# An antibody Fv against a Levilactobacillus extracellular protein

The target is an extracellular protein from Levilactobacillus, or possibly one domain of it: MKFKNIWWLALVSLGLIGGGYALNSSQSAQAKTRYTTKTTPVKARGTWYSRTAWAGKMVIQKHAVRWYQQTNGKWQLAHQLKGKKLVVRHDKRQNHAVFGFFTPKQKYDDFSYLTTEKVDGKRTAALVNLNGYTYYHTMPLARAAD

The starting binder is an antibody Fv: VH: QVQLTESGPGLVAPSQSLSITCTVSGFSLTSYEVHWVRQPPGKGLEWLVVILPNDQKFYNSALKSRLSISKDNSKSQVFLKMNSLQTDDTAMYYCARGVTMNYWGQGTTLTVSS VL: DIELTQSPATLSVTPGDSVSLSCRASQSISDELHWYQQKSHESPRLLIKYAKTLESGIPSRFSGSGSGTDFTLSINSVETEDFGMYFCQQNYTVPSTFGGGTKLEIK

Structure prediction before any mutation:
């Protein structure tokens, strides 16, 4: 299967802030702000749907992340990172604890943060990607957030 | 609060190029997609193109060779360009926000005439 | 491209009548069908999203039904401000497409 102009490929356009490849061990930090893990954040795990013109799906598991694109009503796997090819980087950006899913060699930033938003009067979990995607746990929530 | 406003040249000669700007307020172009839709006088709506928050673009395939879309997030502006204008490109041009296009600008008229 | 066929082209009614407007897709589009109203000299306004969901601020006399290929917009007890054009639109595939419209006019 050939990937052509799939929206997950536009998650990283330029590396605006490099560097999340090593833990910052500076002397004064009791809680590290930049570090890596081999596992995804527990609160980020699950299935997430984007509110873009064509629905996207991101499935986050402990050791794997998979991105799907909906084409003609069918979900097709567009990309995955799993096992040794998955590095989870953590940082702080603009007052958010951010995390991103990278290959070991990846240089472009693709960070997200978890938050809550009010959707139809209800506090709703949201995953905000700094490249502009916002995700919600269900398709109805993603549609309602628009 | 949410507003979209189109601005363009009004009158353009055939074979020339069009540049139309959509200026938005009340939301960020890093959070919502913007569509362009046109409507010839007395006729229906034709979807042209969308630009996503991450700068990904999807085009009406019939017009793709003539269309270009870009944006400036810091200026809250989306730019539509169309080359090789013909008289049947005469229409009202709208920008609209959201997956379901729930907010629309007031539109700007383009007339293509010699 | 997915073609949306709206019928009837024109619907002449008296205020107080109840009406149904049809939109048929050339292939299944699931529930990704949206309804817009356009009054003379105005921009389109979203009424119904995802076939059945009423947009915030739209009067409850508007409702939508259907899925797959056959969709209906219903207006219970038409009011004078309801006259104008009605369009359906799909965003299931690229390119997004609109139906040809139904004109709702006073009898």
């Amino acid at each position: 299967m050939k990937f052509k102009n799939i929206w997950w490929l536009a998650l990283v356009s330029l590396g605006l802030i490099g560097g999340g490849y090593a833990l910052n061990s500076s002397q004064s930090a009791q809680a590290k702000t930049r570090y890596t893990t081999k596992t995804t954040p527990v609160k980020a795990r699950g299935t997430w749907y984007s509110r873009t013109a064509w629905a996207g799906k991101m499935v986050i598991q402990k050791h794997a992340v998979r991105w799907y694109q909906q084409t003609n009503g069918k979900w097709q796997l567009a990309h995955q990172l799993k096992g040794k090819k998955l590095v989870v980087r953590h940082d702080k950006r603009q007052n958010h604890a951010v995390f991103g899913f990278f290959t070991p060699k990846q240089k472009y930033d693709d960070f997200s943060y978890l938050t809550t938003e009010k959707v139809d009067g209800k506090r709703t979990a949201a995953l905000v990607n700094l490249n502009g995607y916002t995700y919600y746990h269900t398709m109805p929530l993603a549609r309602a957030a628009d | 609060q949410v507003q979209l406003t189109e601005s363009g040249p009004g009158l353009v000669a055939p074979s020339q190029s069009l540049s139309i700007t959509c200026t938005v307020s009340g939301f960020s172009l890093t959070s919502y997609e913007v569509h362009w839709v046109r409507q010839p006088p007395g006729k229906g709506l034709e979807w042209l193109v969308v630009i996503l928050p991450n700068d990904q673009k999807f085009y009406n395939s019939a017009l793709k060779s003539r269309l270009s879309i870009s944006k400036d997030n810091s200026k809250s502006q989306v730019f539509l360009k169309m080359n090789s204008l013909q008289t049947d490109d005469t229409a009202m041009y709208y920008c609209a926000r959201g997956v379901t296009m729930n907010y629309w600008g007031q539109g700007t008229t383009l007339t293509v005439s010699s | 491209d997915i073609e949306l066929t709206q019928s009837p082209a024109t619907l002449s009614v008296t205020p107080g009548d109840s009406v149904s407007l049809s939109c048929r897709a050339s292939q299944s589009i699931s529930d990704e069908l949206h309804w817009y109203q356009q009054k003379s000299h105005e921009s389109p306004r979203l009424l119904i999203k995802y076939a059945k969901t009423l947009e915030s601020g739209i009067p409850s006399r508007f409702s939508g039904s259907g899925s797959g290929t056959d969709f209906t917009l219903s207006i219970n007890s038409v009011e004078t401000e309801d006259f104008g054009m009605y369009f359906c639109q799909q965003n299931y595939t690229v390119p997004s497409t609109f139906g040809g419209g139904t004109k709702l006019e006073i009898k």

Numbering runs sequentially along each chain, not by an antibody scheme. The site on the target includes the loop from Arg51 to Trp54, residues between Gln69 and Gly73, the segment Asn131 to Tyr133, and residues near both termini. All structures and changes in binding described here are predicted, not measured.

## The binding loops

The first step, heavy-chain E33S, has a detrimental effect on predicted binding. It removes a negative charge from CDR-H1. Neither this variant nor the starting design docks reliably, so no contact explains the result.

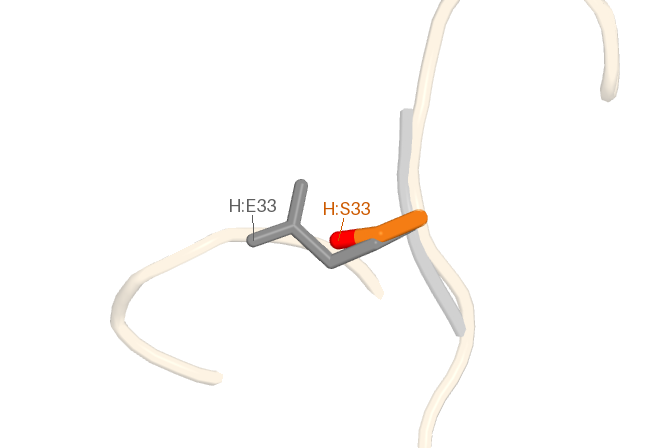
Heavy-chain E33S, with the old binder laid onto the new pose, has the old side chain in gray and the new in orange; target residues, blue elsewhere, are too distant to draw. Dashes in these pictures mark polar contacts in a single prediction; the text goes by what most predictions agree on, which may be fewer bonds.

The heavy-chain V99L mutation reduces predicted affinity. Leucine lengthens a hydrophobic side chain in CDR-H3, but the placement of the Fv remains too uncertain to interpret.

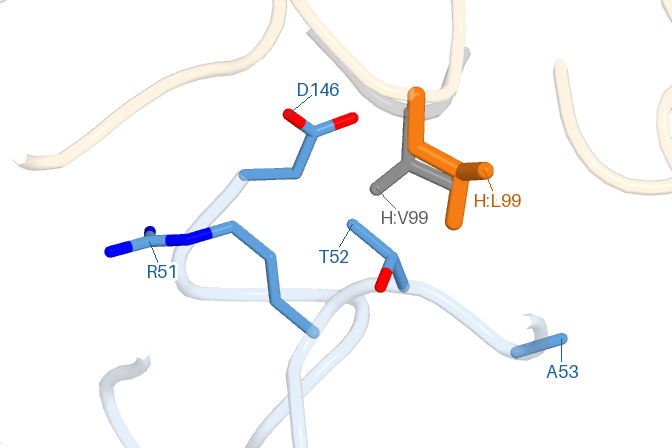
Heavy-chain V99L is shown with target Arg51, Thr52, Ala53 and Asp146.

Modeled next is light-chain E32L with Y50V, and the pair appears to impair binding. Aliphatic side chains replace an acid in CDR-L1 and a ring in CDR-L2 without producing a dependable pose. The starting design stays in place.

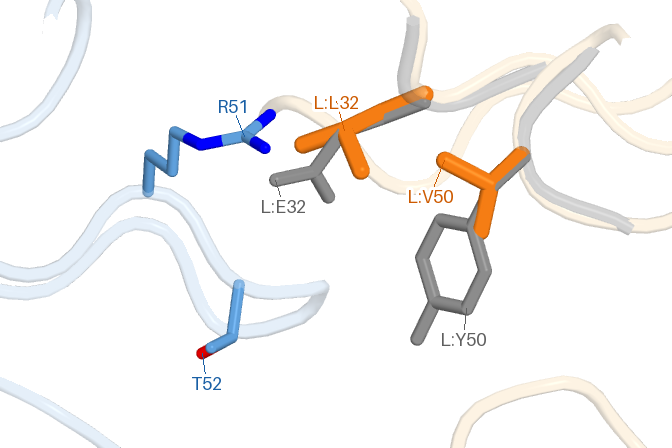
Light-chain E32L and Y50V appear near target Arg51 and Thr52, with the old binder laid onto the new pose.

The computed effect of heavy-chain N54Y is unfavorable. A large ring replaces a small amide in CDR-H2, again with no trustworthy contacts to read.

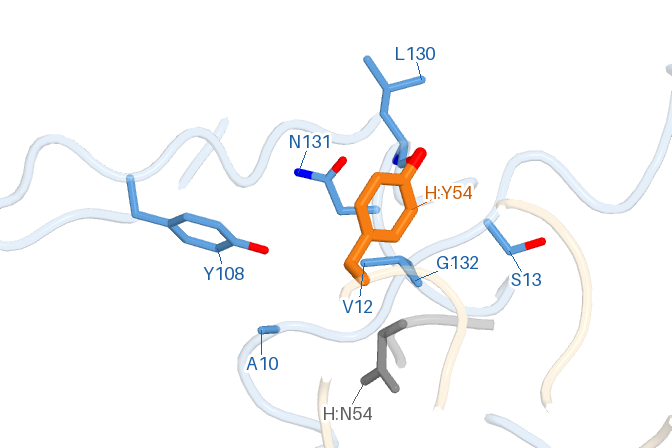
Heavy-chain N54Y is shown among target residues including Ala10, Tyr108, Asn131 and Gly132.

Heavy-chain N54G together with light-chain E32Y greatly enhances predicted affinity, and a defined pose emerges. Heavy-chain Gly54 grazes target Asn131, Gly132 and Tyr133, while light-chain Tyr32 hydrogen-bonds to target Gln70. Glycine may let CDR-H2 approach closely, and tyrosine offers an uncharged hydroxyl with a long reach, but their contributions cannot be separated. Both are carried forward in the best design so far.

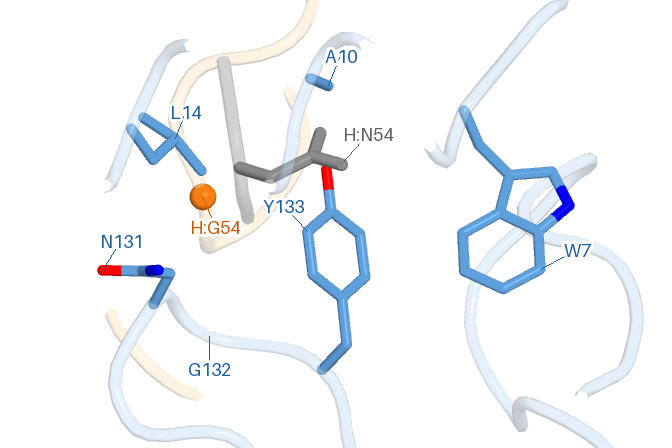
Heavy-chain N54G is shown with target Asn131, Gly132 and Tyr133.

## Facing the target's loops

Heavy-chain V50W, when modeled, appears to impair binding severely. Valine at this CDR-H2 position only brushes target Trp54, whereas tryptophan packs against it. However, the pose shifts: heavy-chain Trp47 and Phe58 lose their packing on that same residue, and heavy-chain Glu33 loses its hydrogen bond to the target Ala53 backbone. The added ring probably crowds an already well-lined pocket.

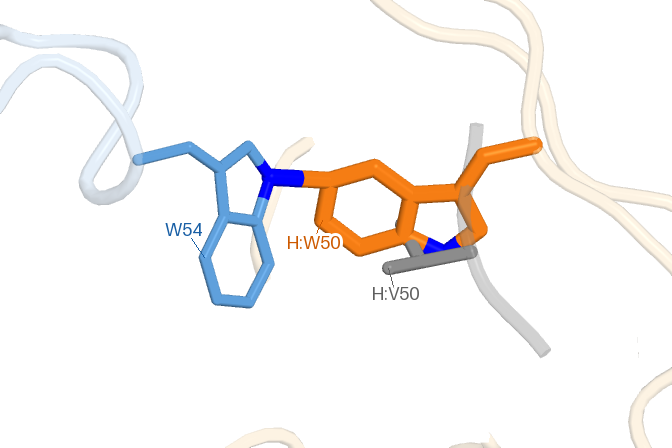
Heavy-chain V50W is shown beside target Trp54.

The predicted effect of light-chain Y50F with Y92T is detrimental. Light-chain Phe50 rests on target Arg143 as tyrosine does. Light-chain Tyr92 packs against target Asn72 and Gly73 and hydrogen-bonds to their backbone, whereas threonine merely skims target Gln70. Light-chain Gln27 and Tyr32 gain contacts, but the heavy chain loses others with target Arg51, Tyr133 and Asp146. The losses plausibly outweigh the gains, though neither mutation can be blamed alone.

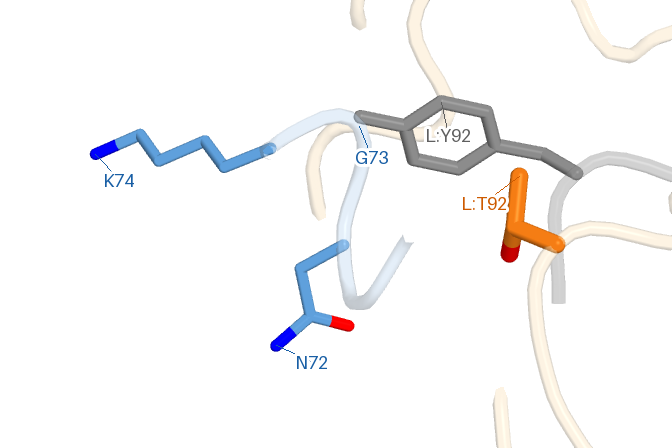
Light-chain Y92T is shown with target Asn72, Gly73 and Lys74.

The heavy-chain G54S mutation lowers expected affinity. In place of glycine's glancing contacts, serine makes a backbone-to-backbone hydrogen bond with target Asn131 and packs against target Tyr133. The light-chain Tyr92 backbone also gains a bond to target Trp54. These gains do not explain the decline; perhaps the loop prefers a conformation that glycine adopts more easily.

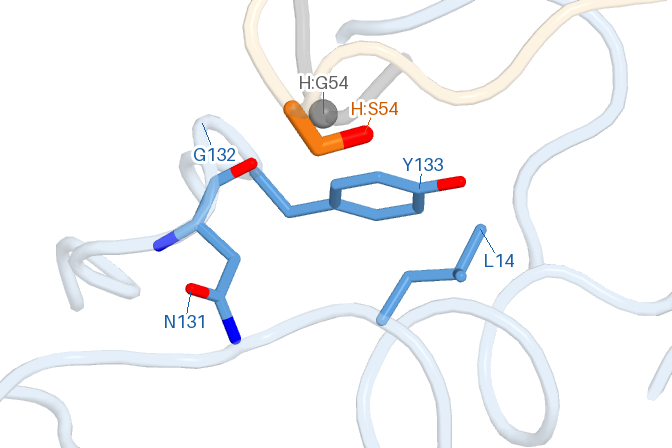
Heavy-chain G54S is shown with target Leu14, Asn131, Gly132 and Tyr133.

## Around target Arg143 and Asp146

The next step models heavy-chain E33D, which appears to enhance binding. Glutamate lies against target Thr52 and Ala53 and hydrogen-bonds to the latter's backbone, but sits close to the like charge of target Asp146. Aspartate, one methylene shorter, keeps the bond and the threonine contact without that close approach. Reduced repulsion is the likely benefit, and Asp33 joins the best design so far.

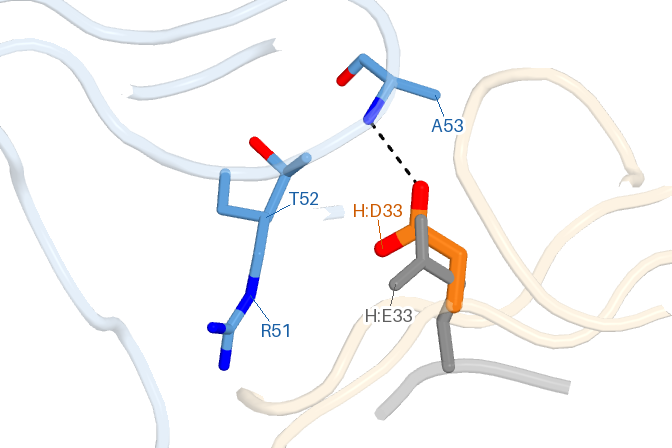
Heavy-chain E33D is shown with target Arg51, Thr52 and Ala53.

The effect of light-chain D31K on computed binding is strongly detrimental. This CDR-L1 aspartate forms a salt bridge with target Arg143, and with lysine the Fv has no reliable pose. Reversing the charge presumably turns attraction into repulsion.

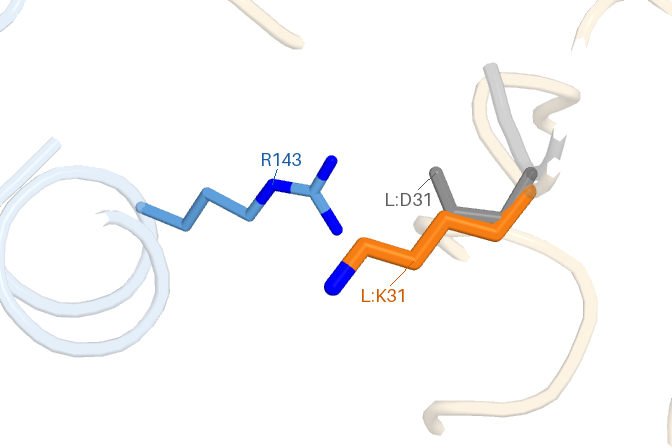
Light-chain D31K, laid onto the earlier design's pose, is shown with target Arg143.

Heavy-chain S31E with V99K sharply reduces predicted affinity. Beforehand, the heavy-chain Ser31 backbone hydrogen-bonds to target Arg51, while heavy-chain Val99 nestles against target Thr52, Ala53 and Asp146, bonding to the last through its backbone. Afterward, no convincing pose remains. Each new charge has an opposite charge nearby, so fit may matter more here than charge pairing, although either mutation could be responsible.

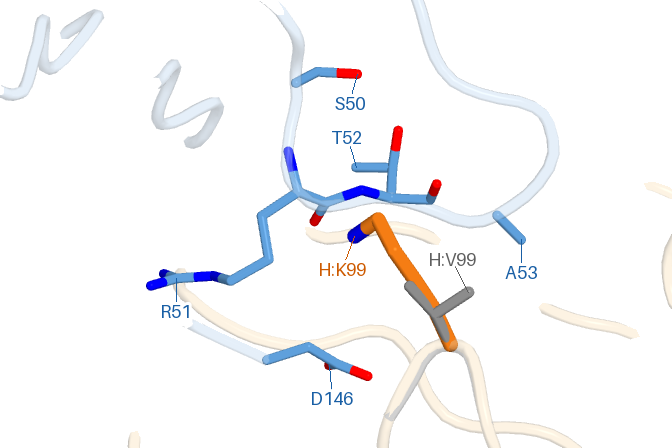
Heavy-chain V99K, laid onto the earlier design's pose, is shown with target Ser50 to Ala53 and Asp146.

## The third light-chain loop

In the model, light-chain Y92D appears to impair binding. The residue's backbone hydrogen bond to target Trp54 survives, but its packing on target Gly73 disappears, as does that of light-chain Thr93 on target Asn72. New contacts, from heavy-chain Gln56 to target Trp7 and light-chain Tyr32 to target Gln70, seem not to compensate. As the earlier threonine variant also suggests, the ring may help cover this target loop.

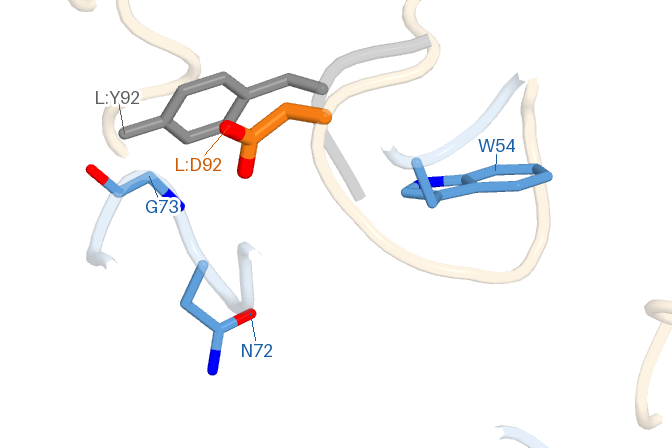
Light-chain Y92D is shown with target Trp54, Asn72 and Gly73.

The predicted effect of light-chain V94L is highly unfavorable. Leucine retains valine's contact with target Trp54 and also reaches target Phe3, but the Fv moves. Although heavy-chain Thr100 and light-chain Tyr32 gain contacts, heavy-chain Asp33 lets go of target Thr52 and Ala53, and heavy-chain Trp47 leaves target Trp54. Even one extra carbon seems too much for this side of the pocket.

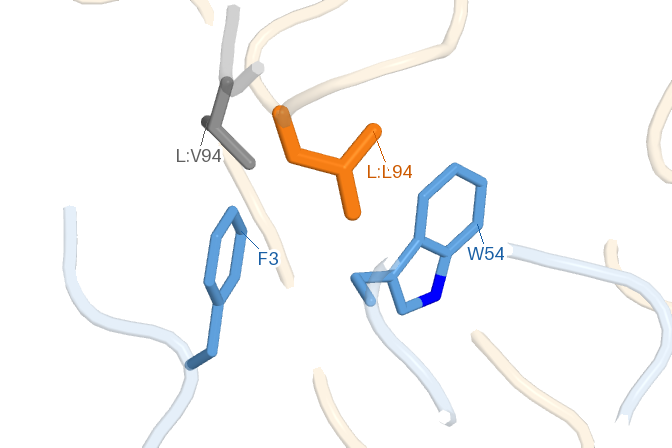
Light-chain V94L appears with target Phe3 and Trp54, with the old binder laid onto the new pose.

## The heavy-chain face

The heavy-chain R97N mutation greatly lowers expected affinity. This arginine has no persistent contact with the target, yet replacing it leaves the docking uncertain. From the base of CDR-H3, it may support the loop's shape.

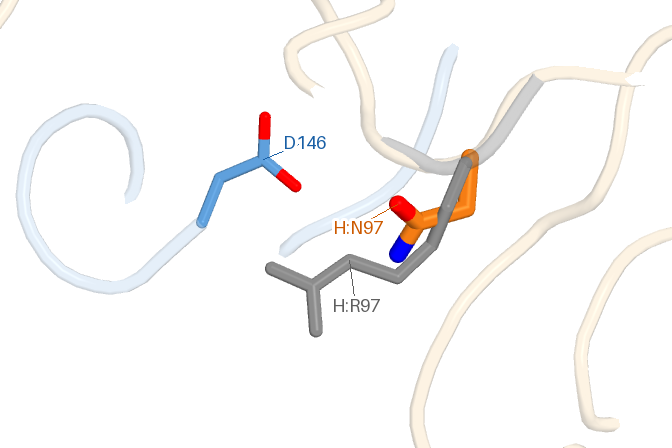
Heavy-chain R97N, laid onto the earlier design's pose, is shown with target Asp146.

Modeled together, heavy-chain T30I and G54S appear to impair binding severely. Isoleucine, like the threonine it replaces, only skirts the target around Gly132. Serine packs against and hydrogen-bonds to target Tyr133, which glycine just grazes, while heavy-chain Leu52 loses its hold on that ring. This exchange may be costly, but G54S appears alone only in an earlier background, so each mutation's share is unclear.

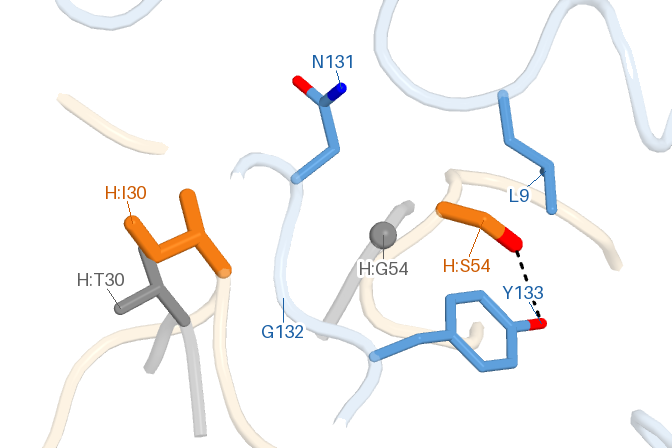
Heavy-chain G54S and T30I are shown with target Leu9, Asn131, Gly132 and Tyr133.

The computed effect of heavy-chain G54R is strongly detrimental. Glycine lightly touches target Ala10 and Asn131 to Tyr133, whereas arginine leaves no dependable pose. Together with the tyrosine and serine results, this suggests a position with little room or a need for glycine's flexibility.

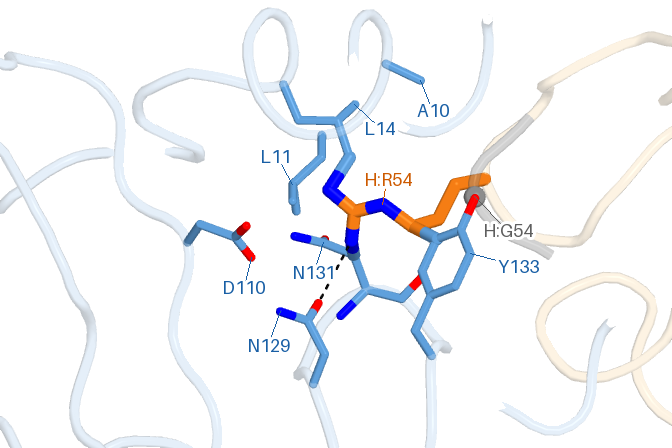
Heavy-chain G54R, laid onto the earlier design's pose, is shown among target residues including Ala10, Asp110, Asn131 and Tyr133.

Heavy-chain F58H with light-chain T93N reduces predicted affinity. Histidine keeps phenylalanine's contact with target Trp54, though with a smaller, more polar ring. Asparagine trades threonine's packing on target Asn72 for faint contacts, and heavy-chain Leu52 comes off target Tyr133. Looser packing is a plausible cause, which cannot be assigned to either mutation.

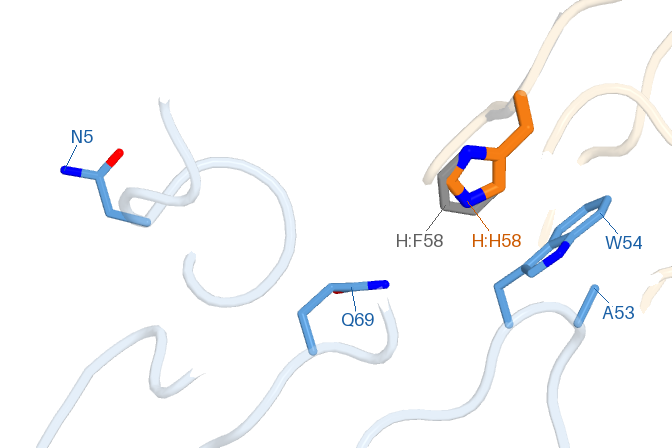
Heavy-chain F58H is shown with target Asn5, Ala53, Trp54 and Gln69.

## The whole interface

The best design overall carries heavy-chain E33D and N54G and light-chain E32Y: VH: QVQLTESGPGLVAPSQSLSITCTVSGFSLTSYDVHWVRQPPGKGLEWLVVILPGDQKFYNSALKSRLSISKDNSKSQVFLKMNSLQTDDTAMYYCARGVTMNYWGQGTTLTVSS VL: DIELTQSPATLSVTPGDSVSLSCRASQSISDYLHWYQQKSHESPRLLIKYAKTLESGIPSRFSGSGSGTDFTLSINSVETEDFGMYFCQQNYTVPSTFGGGTKLEIK

It is predicted to bind far better than the starting design, with moderate confidence in the modeled interface.

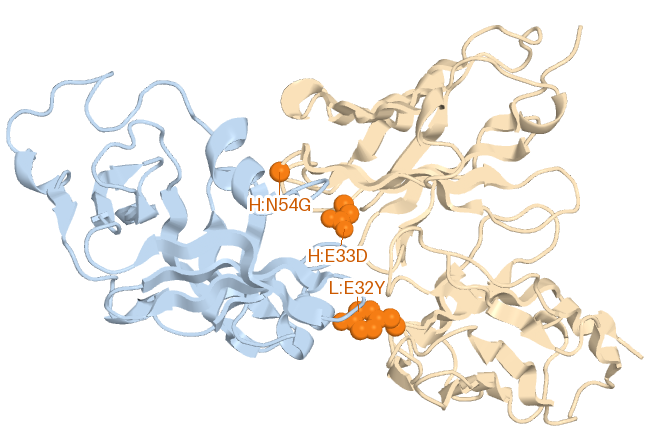
The final complex has the target in pale blue, the binder in pale orange and side chains that differ from the start as orange spheres.

The predictions favor a snug pocket for target Trp54, lined by aromatic heavy-chain Trp47 and Phe58 and by compact heavy-chain Val50, light-chain Val94 and light-chain Ser96. Nearby, they favor a short acid at heavy-chain 33 and valine at heavy-chain 99 against target Thr52 and Ala53, with heavy-chain backbone hydrogen bonds to target Arg51 and Asp146. Heavy-chain 54 fares best as glycine, with heavy-chain Leu52 resting on target Tyr133. On the light chain, they favor an acid at 31 for target Arg143 and tyrosines at 32 and 92 for target Gln70 and Gly73.

They argue against enlarging the pocket valines, reversing the salt bridge, adding a side chain at heavy-chain 54 or replacing heavy-chain Arg97. Extra contacts are not expected to help when they displace those already holding the target.